Computed Substitutions in a Minibinder against a HicB-like Antitoxin Domain

The target is the HicB-like antitoxin of toxin-antitoxin system domain-containing protein, from the Patescibacteria group. The chosen site poses a mixed chemical problem. One part is a strand whose backbone can pair with a strand brought by the binder, flanked by greasy side chains. Beside it runs a helix that presents several lysines among hydrophobic residues. A binder must therefore satisfy backbone hydrogen bonds, cover nonpolar surface and answer concentrated positive charge, all within a small footprint. Everything described here, structures and outcomes alike, is computed; nothing has been measured in an assay.

Target sequence: MELYSFRIIVEPEENGGYHGFAPLLRGVHVYGESLEEVKQNLKEAIKCHIQGLAKDNELIPQEEEALEMIQSFSAKELAISRA
Starting binder, a minibinder of 71 residues: EENLKEPATMYLVILEMDEDERELWERIKERVREVAEEKGLEVEILDDGTFIADSPEALAYVLEIIRELAN

A model of the two together, with the target as the first chain:
Amino acid sequence: MELYSFRIIVEPEENGGYHGFAPLLRGVHVYGESLEEVKQNLKEAIKCHIQGLAKDNELIPQEEEALEMIQSFSAKELAISRA
Amino acid sequence: EENLKEPATMYLVILEMDEDERELWERIKERVREVAEEKGLEVEILDDGTFIADSPEALAYVLEIIRELAN
């Protein structure tokens, strides 16, 4: 079982629709006419990108800022396991 | 469904599981939906193994649920 998390950013475009990207994953940029479409396109593009990194034995980037924020939450408030 | 006027930051979570872990995935989905409703959080399930959390708090609960149920 493999677990990955990435920050994504979705922006509206002038002529309608949305642009989406993942800041840590170079070259992952998508367009969609709806927010739902952009989310699906980001999922597909990100999965393809990390599969390519894994195939080439490259490191898959980690969201250190998100991990630090999660760890700063009290374990008693989130009930996160601490082995 | 929502119309965005400004850039929005969200968190996309991918959980890649083997074929024999399908029951675990169904339990994870069920638990994520329950906790999100209970806490008033926004978590979207895109497909088998993919979530979008719209806040760091939502992300933390999704990750905690996965860690608890996968162990």

In the starting model, the binder's first strand pairs with the target's edge: binder residues Ala8, Met10, Leu12, Ile14 and Glu16 form backbone hydrogen bonds with target residues Val10, Ile8, Phe6, Tyr4 and Glu2, respectively. Binder Leu12 also reaches target Ile8, Lys43 and Ile46. Binder Glu44 and Asp47 form salt bridges with the target's helical lysines, while the binder's second helix lies near target Leu3, Ala66 and Ile70. This is the first working design, and each step below is compared with whichever working design is then current.

The first step combines p.Glu6Tyr + p.Leu59His, and binding is predicted to improve over the working design. Binder residue 6 lies in the loop before the first strand, where Glu6 has only slight contact with target Val10 and Pro12; Tyr6 rests against Pro12 and Tyr18. On the second helix, Leu59 touches target Ala66, whereas His59 hydrogen-bonds to Ser5. Binder Asp48 also gains salt bridges with Lys43 and Lys47, although binder Leu4 loses contacts with Val10 and Leu35. An aromatic ring beside proline and tyrosine, and a polar group beside serine, plausibly suit their surroundings, but the two effects are not separated. Both substitutions are carried forward.

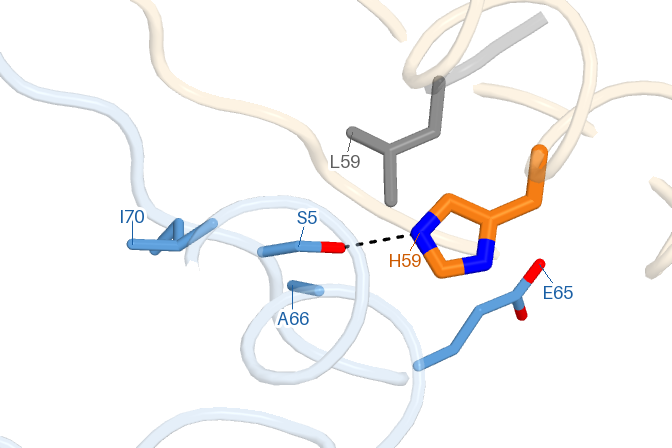
Close-up of p.Leu59His, with the old side chain in gray, the new one in orange and target residues Ser5, Glu65, Ala66 and Ile70 in blue. Here and below, any dashes link polar atoms that lie close in one sampled model; the discussion ignores those that don't recur across predictions.

Applied to this binder, p.Glu44Leu + p.Thr50Val is predicted to be neutral for binding the target, and the working design is kept. Both residues sit on strands facing the lysine helix. Glu44 forms a salt bridge with target Lys39 but also lies near the like-charged Glu36; Leu44 gives up both interactions and keeps only contact with Lys39. Val50 still touches Lys43, as Thr50 does. Losing an attraction and a repulsion together may leave little net change.

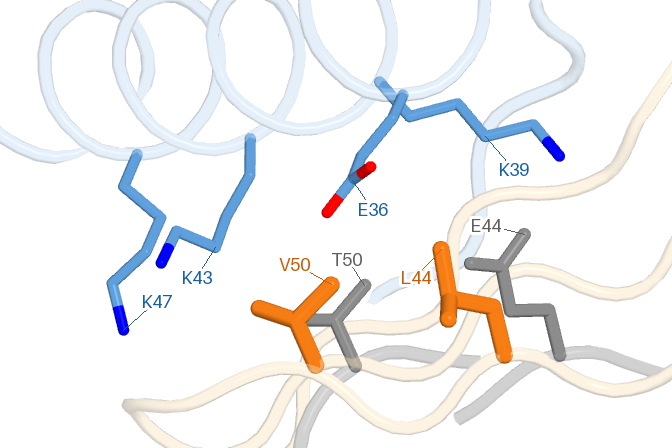
Close-up of p.Thr50Val and p.Glu44Leu, with target residues Glu36, Lys39, Lys43 and Lys47.

Here is what p.Ala8Leu + p.Thr9Asn + p.Tyr11Leu + p.Leu46Phe does to this binder: it is predicted to lower affinity by a large margin, so none of the four is kept. In the working design, Ala8 pairs through its backbone with target Val10, Thr9 and Tyr11 lie against Arg7, and Leu46 contacts Lys43. The variant has no dependable modelled placement on the target, so its new contacts cannot be read. Extra bulk at residue 8 may crowd the paired strands, though any of the four changes could contribute.

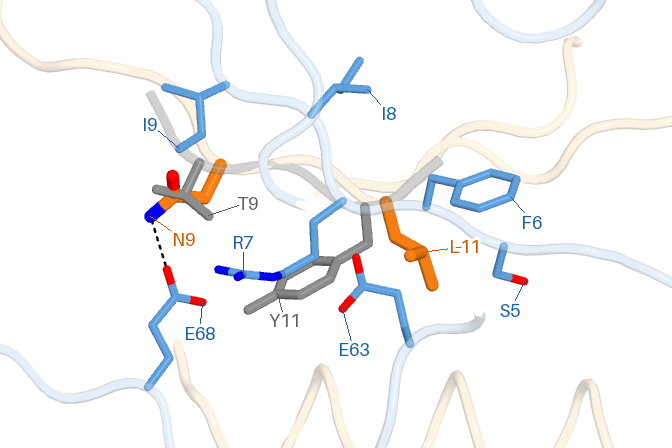
Close-up of p.Tyr11Leu and p.Thr9Asn, with target residues Ser5, Phe6, Arg7, Ile8, Ile9, Glu63 and Glu68.

With p.Val13Tyr + p.Leu46Trp, binding is predicted to deteriorate greatly versus the working design, which stands. Val13, on the first strand, has slight contact with target Leu3, Tyr4 and Ser5; Tyr13 rests more firmly on Leu3 and Ser5. Trp46 extends the contact of Leu46 with Lys43 to Lys39 and Gln40. Elsewhere, His59 loses its hydrogen bond to Ser5, and Leu63 loses Leu3 and Ala66. The larger side chains may gain local contact at the expense of the second helix's fit.

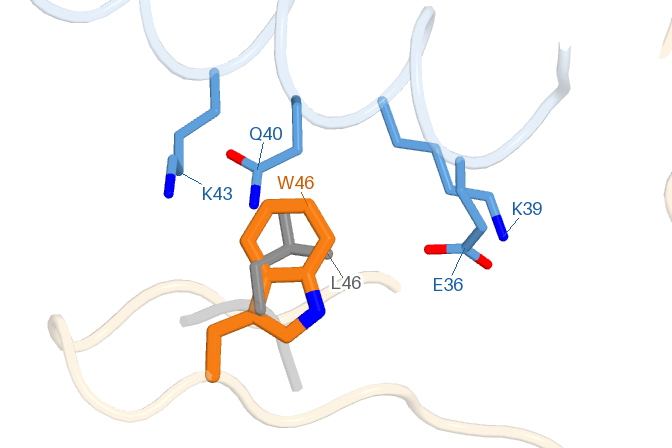
Close-up of p.Leu46Trp, with target residues Glu36, Lys39, Gln40 and Lys43.

Applied to this binder, p.Glu1Gln + p.Ile14Leu is predicted to be strongly detrimental to binding the target, and neither substitution is retained. Glu1, at the start of the chain, has no steady target contact. Ile14 pairs with target Tyr4 through its backbone and touches both Tyr4 and Lys47 with its side chain. No trustworthy pose emerges for the variant. Since isoleucine and leucine are similar in size and polarity, the contacts do not explain so large a loss.

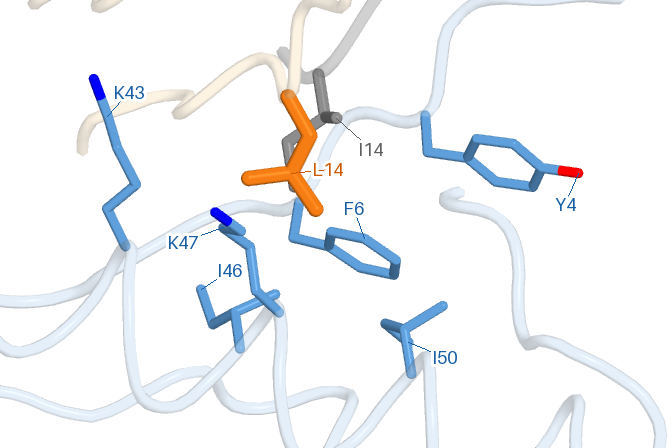
Close-up of p.Ile14Leu, with target residues Tyr4, Phe6, Lys43, Ile46, Lys47 and Ile50.

Here is what p.Ile14Met + p.Glu16Asn + p.Asp48Asn + p.His59Ser does to this binder: it is predicted to lower affinity, and the working design is unchanged. Met14 keeps the backbone pairing and the contact with target Lys47 but loses its side-chain contact with Tyr4. Asn16 still pairs with Glu2, without the nearby like charge of Glu16. Asn48, however, loses the salt bridges of Asp48 with Lys43 and Lys47, and Ser59 does not replace the hydrogen bond of His59 to Ser5. The loss of negative charge beside the lysines is one likely contributor.

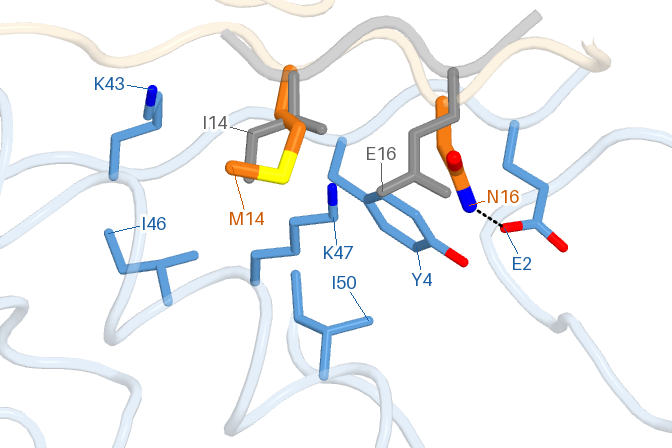
Close-up of p.Ile14Met and p.Glu16Asn, with target residues Glu2, Tyr4, Lys43, Ile46, Lys47 and Ile50.

For p.Leu12Arg + p.Asp47Lys, binding is predicted to deteriorate sharply versus the working design, and both changes are dropped. Leu12 sits mid-strand against target Ile8, Leu42, Lys43 and Ile46, while Asp47, in a loop, forms a salt bridge with Lys43. The model cannot place the variant reliably. Both substitutions bring positive charge towards a lysine-rich surface, which probably disfavors the complex.

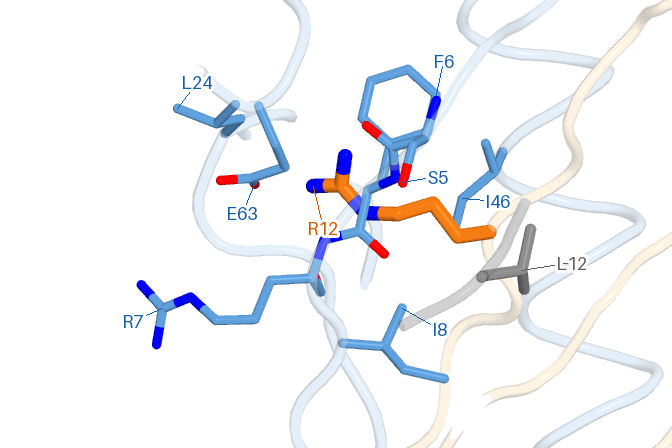
Close-up of p.Leu12Arg laid onto the earlier design's pose, with target residues Ser5, Phe6, Arg7, Ile8, Leu24, Ile46 and Glu63.

Applied to this binder, p.Leu12Asn + p.Val13Ile + p.Ala60Gly + p.Glu64Arg is predicted to be highly detrimental to binding the target, so the working design remains as before. Leu12 again starts from its hydrophobic setting of Ile8, Leu42 and Ile46 on the target, beside Lys43. Val13 touches the target strand only lightly, and Ala60 and Glu64, on the second helix, have no steady target contact. The new arrangement cannot be modelled with confidence. Polar asparagine is a poor match for the surface that Leu12 covers, though the other three changes are not excluded as causes.

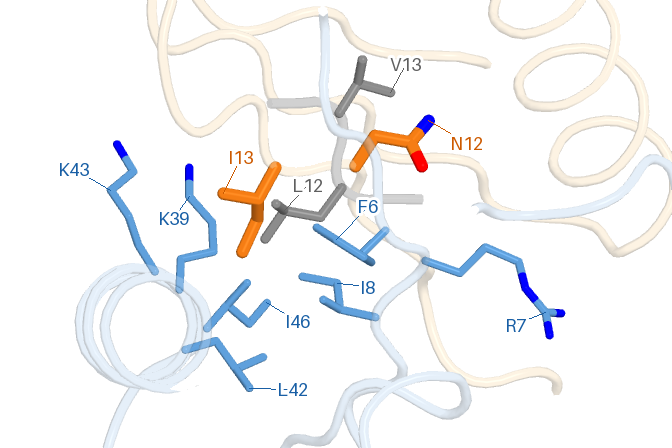
Close-up of p.Leu12Asn and p.Val13Ile, with target residues Phe6, Arg7, Ile8, Lys39, Leu42, Lys43 and Ile46.

Here is what p.Ile14Leu + p.Leu46Met + p.Asp47Ser + p.Asp48Asn does to this binder: it is predicted to lower affinity substantially, and nothing is carried forward. Leu14 keeps its pairing and contact with target Tyr4 but loses Lys47. Met46 adds Lys39 and Gln40 to the contact with Lys43. Ser47 hydrogen-bonds to Lys43 where Asp47 forms a salt bridge, and Asn48 retains only slight contact with Lys47 in place of two salt bridges. Removing two acids from beside the lysines plausibly costs more than Met46 gains.

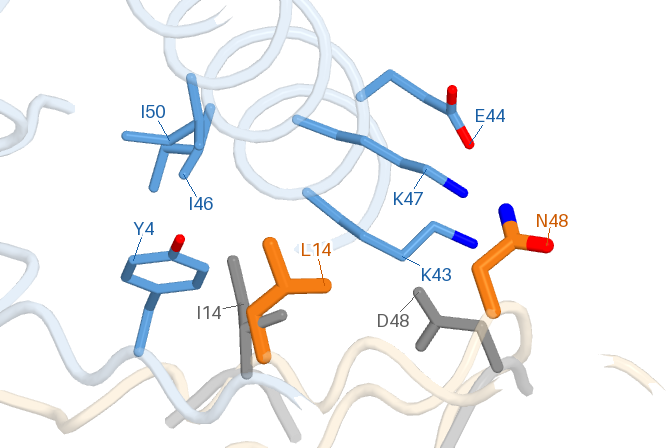
Close-up of p.Ile14Leu and p.Asp48Asn, with target residues Tyr4, Lys43, Glu44, Ile46, Lys47 and Ile50.

With p.Ala8His + p.Glu21Asp, binding is predicted to deteriorate markedly versus the working design, which is retained. Ala8 pairs with target Val10 at one end of the shared strand arrangement; Glu21, in a loop, only grazes Met1. The variant's pose is too uncertain to show what replaces these contacts. Histidine is much larger than alanine and may not fit beside the paired backbone, but the accompanying change prevents a firm assignment.

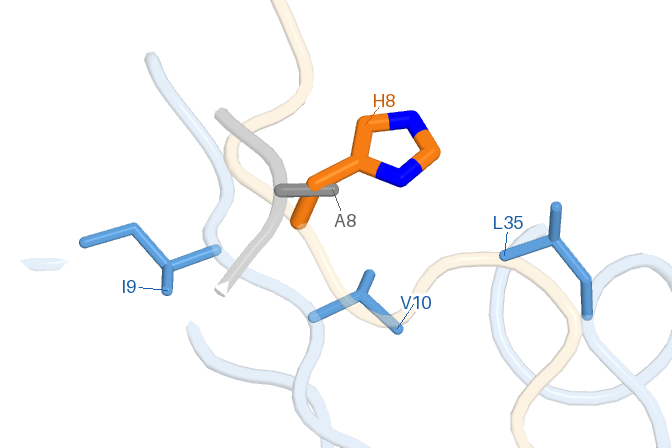
Close-up of p.Ala8His laid onto the earlier design's pose, with target residues Ile9, Val10 and Leu35.

Applied to this binder, p.Ala8Phe + p.Leu15Asn is predicted to be severely detrimental to binding the target, and both substitutions are discarded. Ala8 is the same small, backbone-pairing residue, and Leu15 lies against target Met1 and Leu3. No reliable complex is modelled. Phenylalanine adds bulk at residue 8 while asparagine puts a polar group against nonpolar residues; either mismatch could contribute.

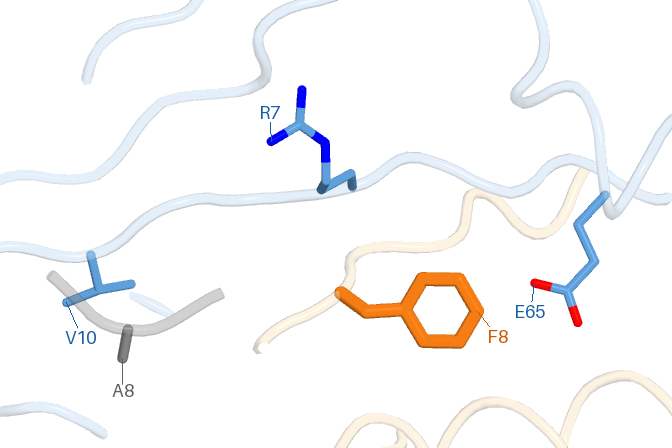
Close-up of p.Ala8Phe laid onto the earlier design's pose, with target residues Arg7, Val10 and Glu65.

Here is what p.Leu4Phe + p.His59Lys does to this binder: it is predicted to lower affinity by a wide margin, leaving the working design in place. Neither Leu4 nor Phe4 makes steady target contact in this comparison. Lys59 loses the hydrogen bond of His59 to target Ser5. The whole pose shifts, and binder Pro7, Asp48 and Leu63 lose contacts with Glu11, Lys43 and Ala66, respectively. The lost hydrogen bond may matter, but the contacts do not show what drives the shift.

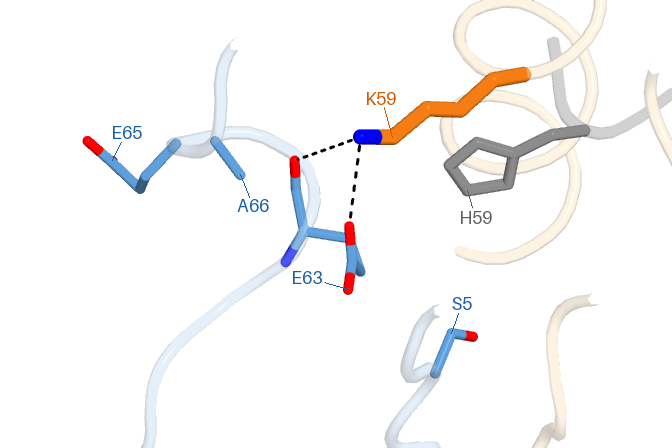
Close-up of p.His59Lys, with target residues Ser5, Glu63, Glu65 and Ala66.

For p.Tyr6Lys + p.Ala8Thr + p.Leu12Tyr + p.Asp48Ser, binding is predicted to deteriorate versus the working design, so all four are set aside. Thr8 keeps the backbone pairing with target Val10. Tyr12 keeps Leu12's contacts and adds Lys39, including a hydrogen bond from its side chain to that residue's backbone. By contrast, Lys6 has only slight contact with Val10 and Pro12, losing Tyr18, and Ser48 has none of Asp48's contacts with Lys43 and Lys47. The missing aromatic ring and acidic charge may outweigh the gains at residue 12.

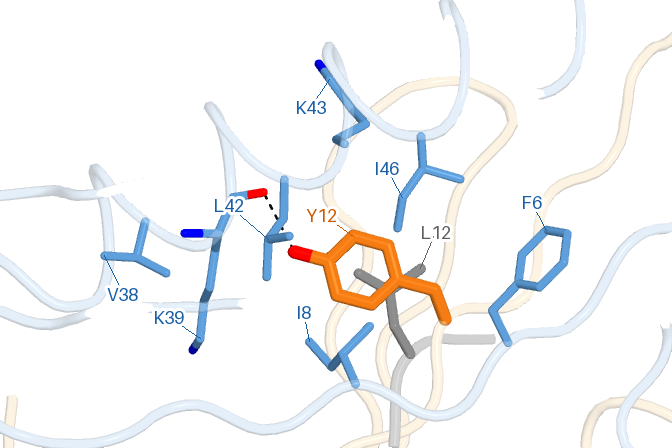
Close-up of p.Leu12Tyr, with target residues Phe6, Ile8, Val38, Lys39, Leu42, Lys43 and Ile46.

Applied to this binder, p.Glu1Ser + p.Glu44Ser + p.Glu64Arg + p.Ala70Ser is predicted to be beneficial for binding the target. Ser44 exchanges the salt bridge of Glu44 with target Lys39 for a hydrogen bond, and leaves no like charge near Glu36. Ser70, on the second helix, still touches Met1, while residues 1 and 64 lack steady target contact before and after. Binder Leu4 gains Val10 and Leu35, and Leu46 gains Lys39. Relief of repulsion at residue 44 may help, but the benefit belongs to the set. All four substitutions join p.Glu6Tyr + p.Leu59His in the working design.

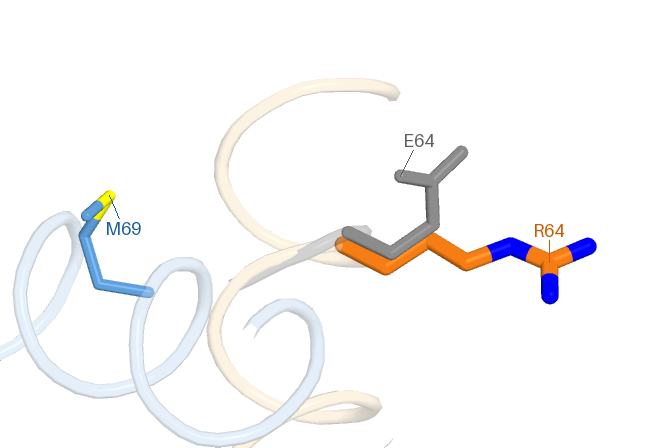
Close-up of p.Glu64Arg, with target residue Met69.

Here is what p.Pro7Tyr + p.Glu16Asn does to this binder: it is predicted to lower affinity greatly, and the working design is kept. Pro7, in the loop before the first strand, rests against target Glu11; Glu16 pairs through its backbone with Glu2 at the strand's other end. The variant has no secure modelled pose. Tyrosine is bulkier than proline and could disturb the loop, but this remains uncertain.

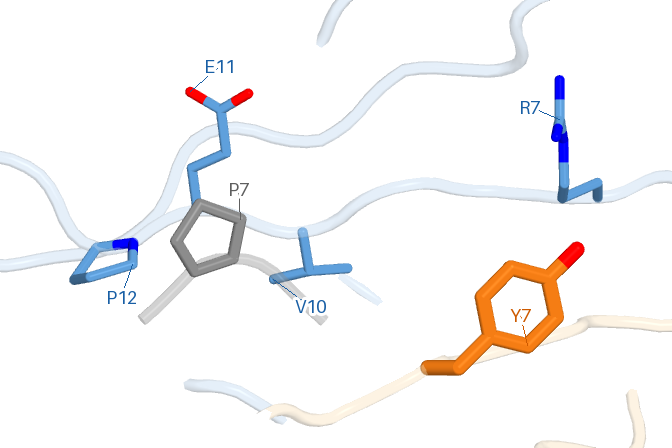
Close-up of p.Pro7Tyr laid onto the earlier design's pose, with target residues Arg7, Val10, Glu11 and Pro12.

With p.Thr9Phe + p.Glu21Val + p.Asp47Thr + p.Thr50Trp, binding is predicted to deteriorate heavily versus the working design, and no change is adopted. Thr9 lies against target Arg7, Glu21 grazes Met1, Asp47 is now only lightly in contact with Gln40, and Thr50 touches Lys43. The replacement contacts cannot be judged, because the variant is not placed reliably. Two large aromatic side chains replace threonines here, and their bulk may be hard to accommodate.

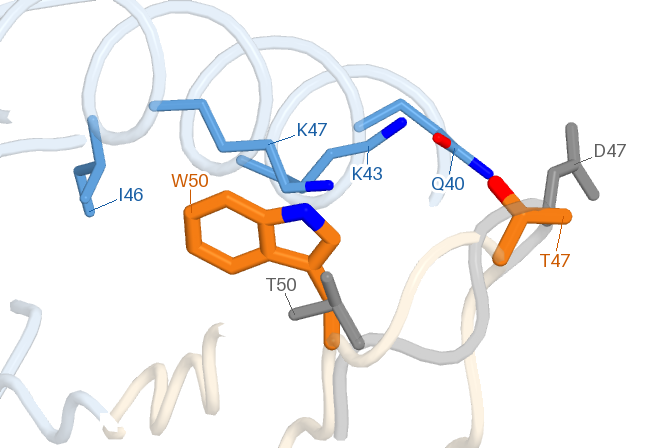
Close-up of p.Thr50Trp and p.Asp47Thr laid onto the earlier design's pose, with target residues Gln40, Lys43, Ile46 and Lys47.

Applied to this binder, p.Pro7Met + p.Met10Asp is predicted to be profoundly detrimental to binding the target, and the working design is not altered. Met7 keeps contact with target Glu11 and adds Ile9. Asp10 keeps the backbone pairing with Ile8 and gains a salt bridge with Lys39, but loses Met10's contact with Val10. Binder Leu4 also loses Val10, Tyr18 and Leu35. A charged side chain is probably a poor substitute for methionine beside Ile8 and Val10, even with a lysine in reach.

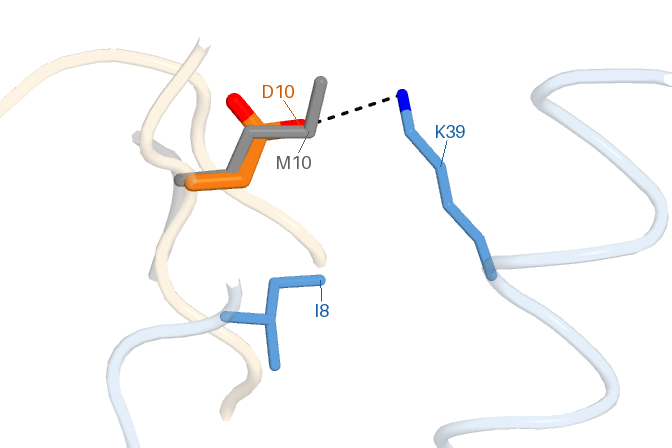
Close-up of p.Met10Asp, with the old binder laid onto the new pose and target residues Ile8 and Lys39.

Here is what p.Leu15Gln + p.Ile52Val does to this binder: it is predicted to lower affinity drastically, and neither substitution is accepted. Leu15 lies against target Met1 and Leu3, while Ile52, on the third strand, touches Ile8 and Lys39. The variant's position on the target is unresolved. Glutamine's polarity suits the nonpolar neighbors of Leu15 poorly, and valine is smaller than isoleucine; the two effects cannot be told apart.

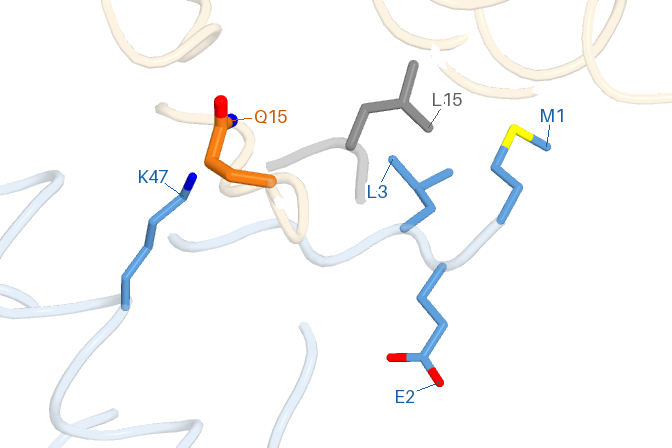
Close-up of p.Leu15Gln laid onto the earlier design's pose, with target residues Met1, Glu2, Leu3 and Lys47.

The best design overall is thus the starting binder carrying p.Glu1Ser + p.Glu6Tyr + p.Glu44Ser + p.Leu59His + p.Glu64Arg + p.Ala70Ser, and it is predicted to bind better than the start.

Final design: SENLKYPATMYLVILEMDEDERELWERIKERVREVAEEKGLEVSILDDGTFIADSPEAHAYVLRIIRELSN

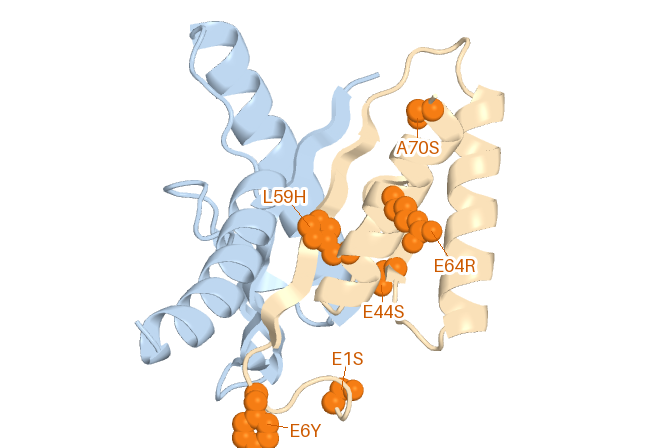
The whole final complex, with the target in pale blue, the binder in pale orange and the side chains that differ from the start as orange spheres.

Taken together, the predictions favor a binder that keeps its first strand paired with the target's edge and fits its side chains to three neighboring surfaces. Along that strand, binder residue 8 is best left small: leucine, histidine and phenylalanine all accompany large losses, while threonine keeps the pairing within a set that is still worse. Residues 10, 12 and 15 favor nonpolar side chains, since the charged or polar replacements tried there all accompany large losses. Tyrosine at residue 12 preserves the contacts, but its own effect is hidden by the changes made with it. Isoleucine remains the favored choice at residue 14, although the contacts do not fully explain why.

Towards the target's Lys43 and Lys47, the predictions favor acidic side chains at residues 47 and 48; every set that neutralizes or reverses either charge does worse. Acid is not needed everywhere, however, because serine at residue 44, near both Lys39 and Glu36, belongs to an improved set. Leucine is favored at residue 46, where larger or longer side chains touch more of the target yet accompany large losses. At the edges, tyrosine at residue 6 suits Pro12 and Tyr18, and histidine at residue 59 suits Ser5; the sets that remove either are worse. What to avoid is added bulk beside the paired strand, polar groups against nonpolar residues and positive charge facing the lysines. These remain cautious lessons, because every step combines substitutions and no single effect is isolated.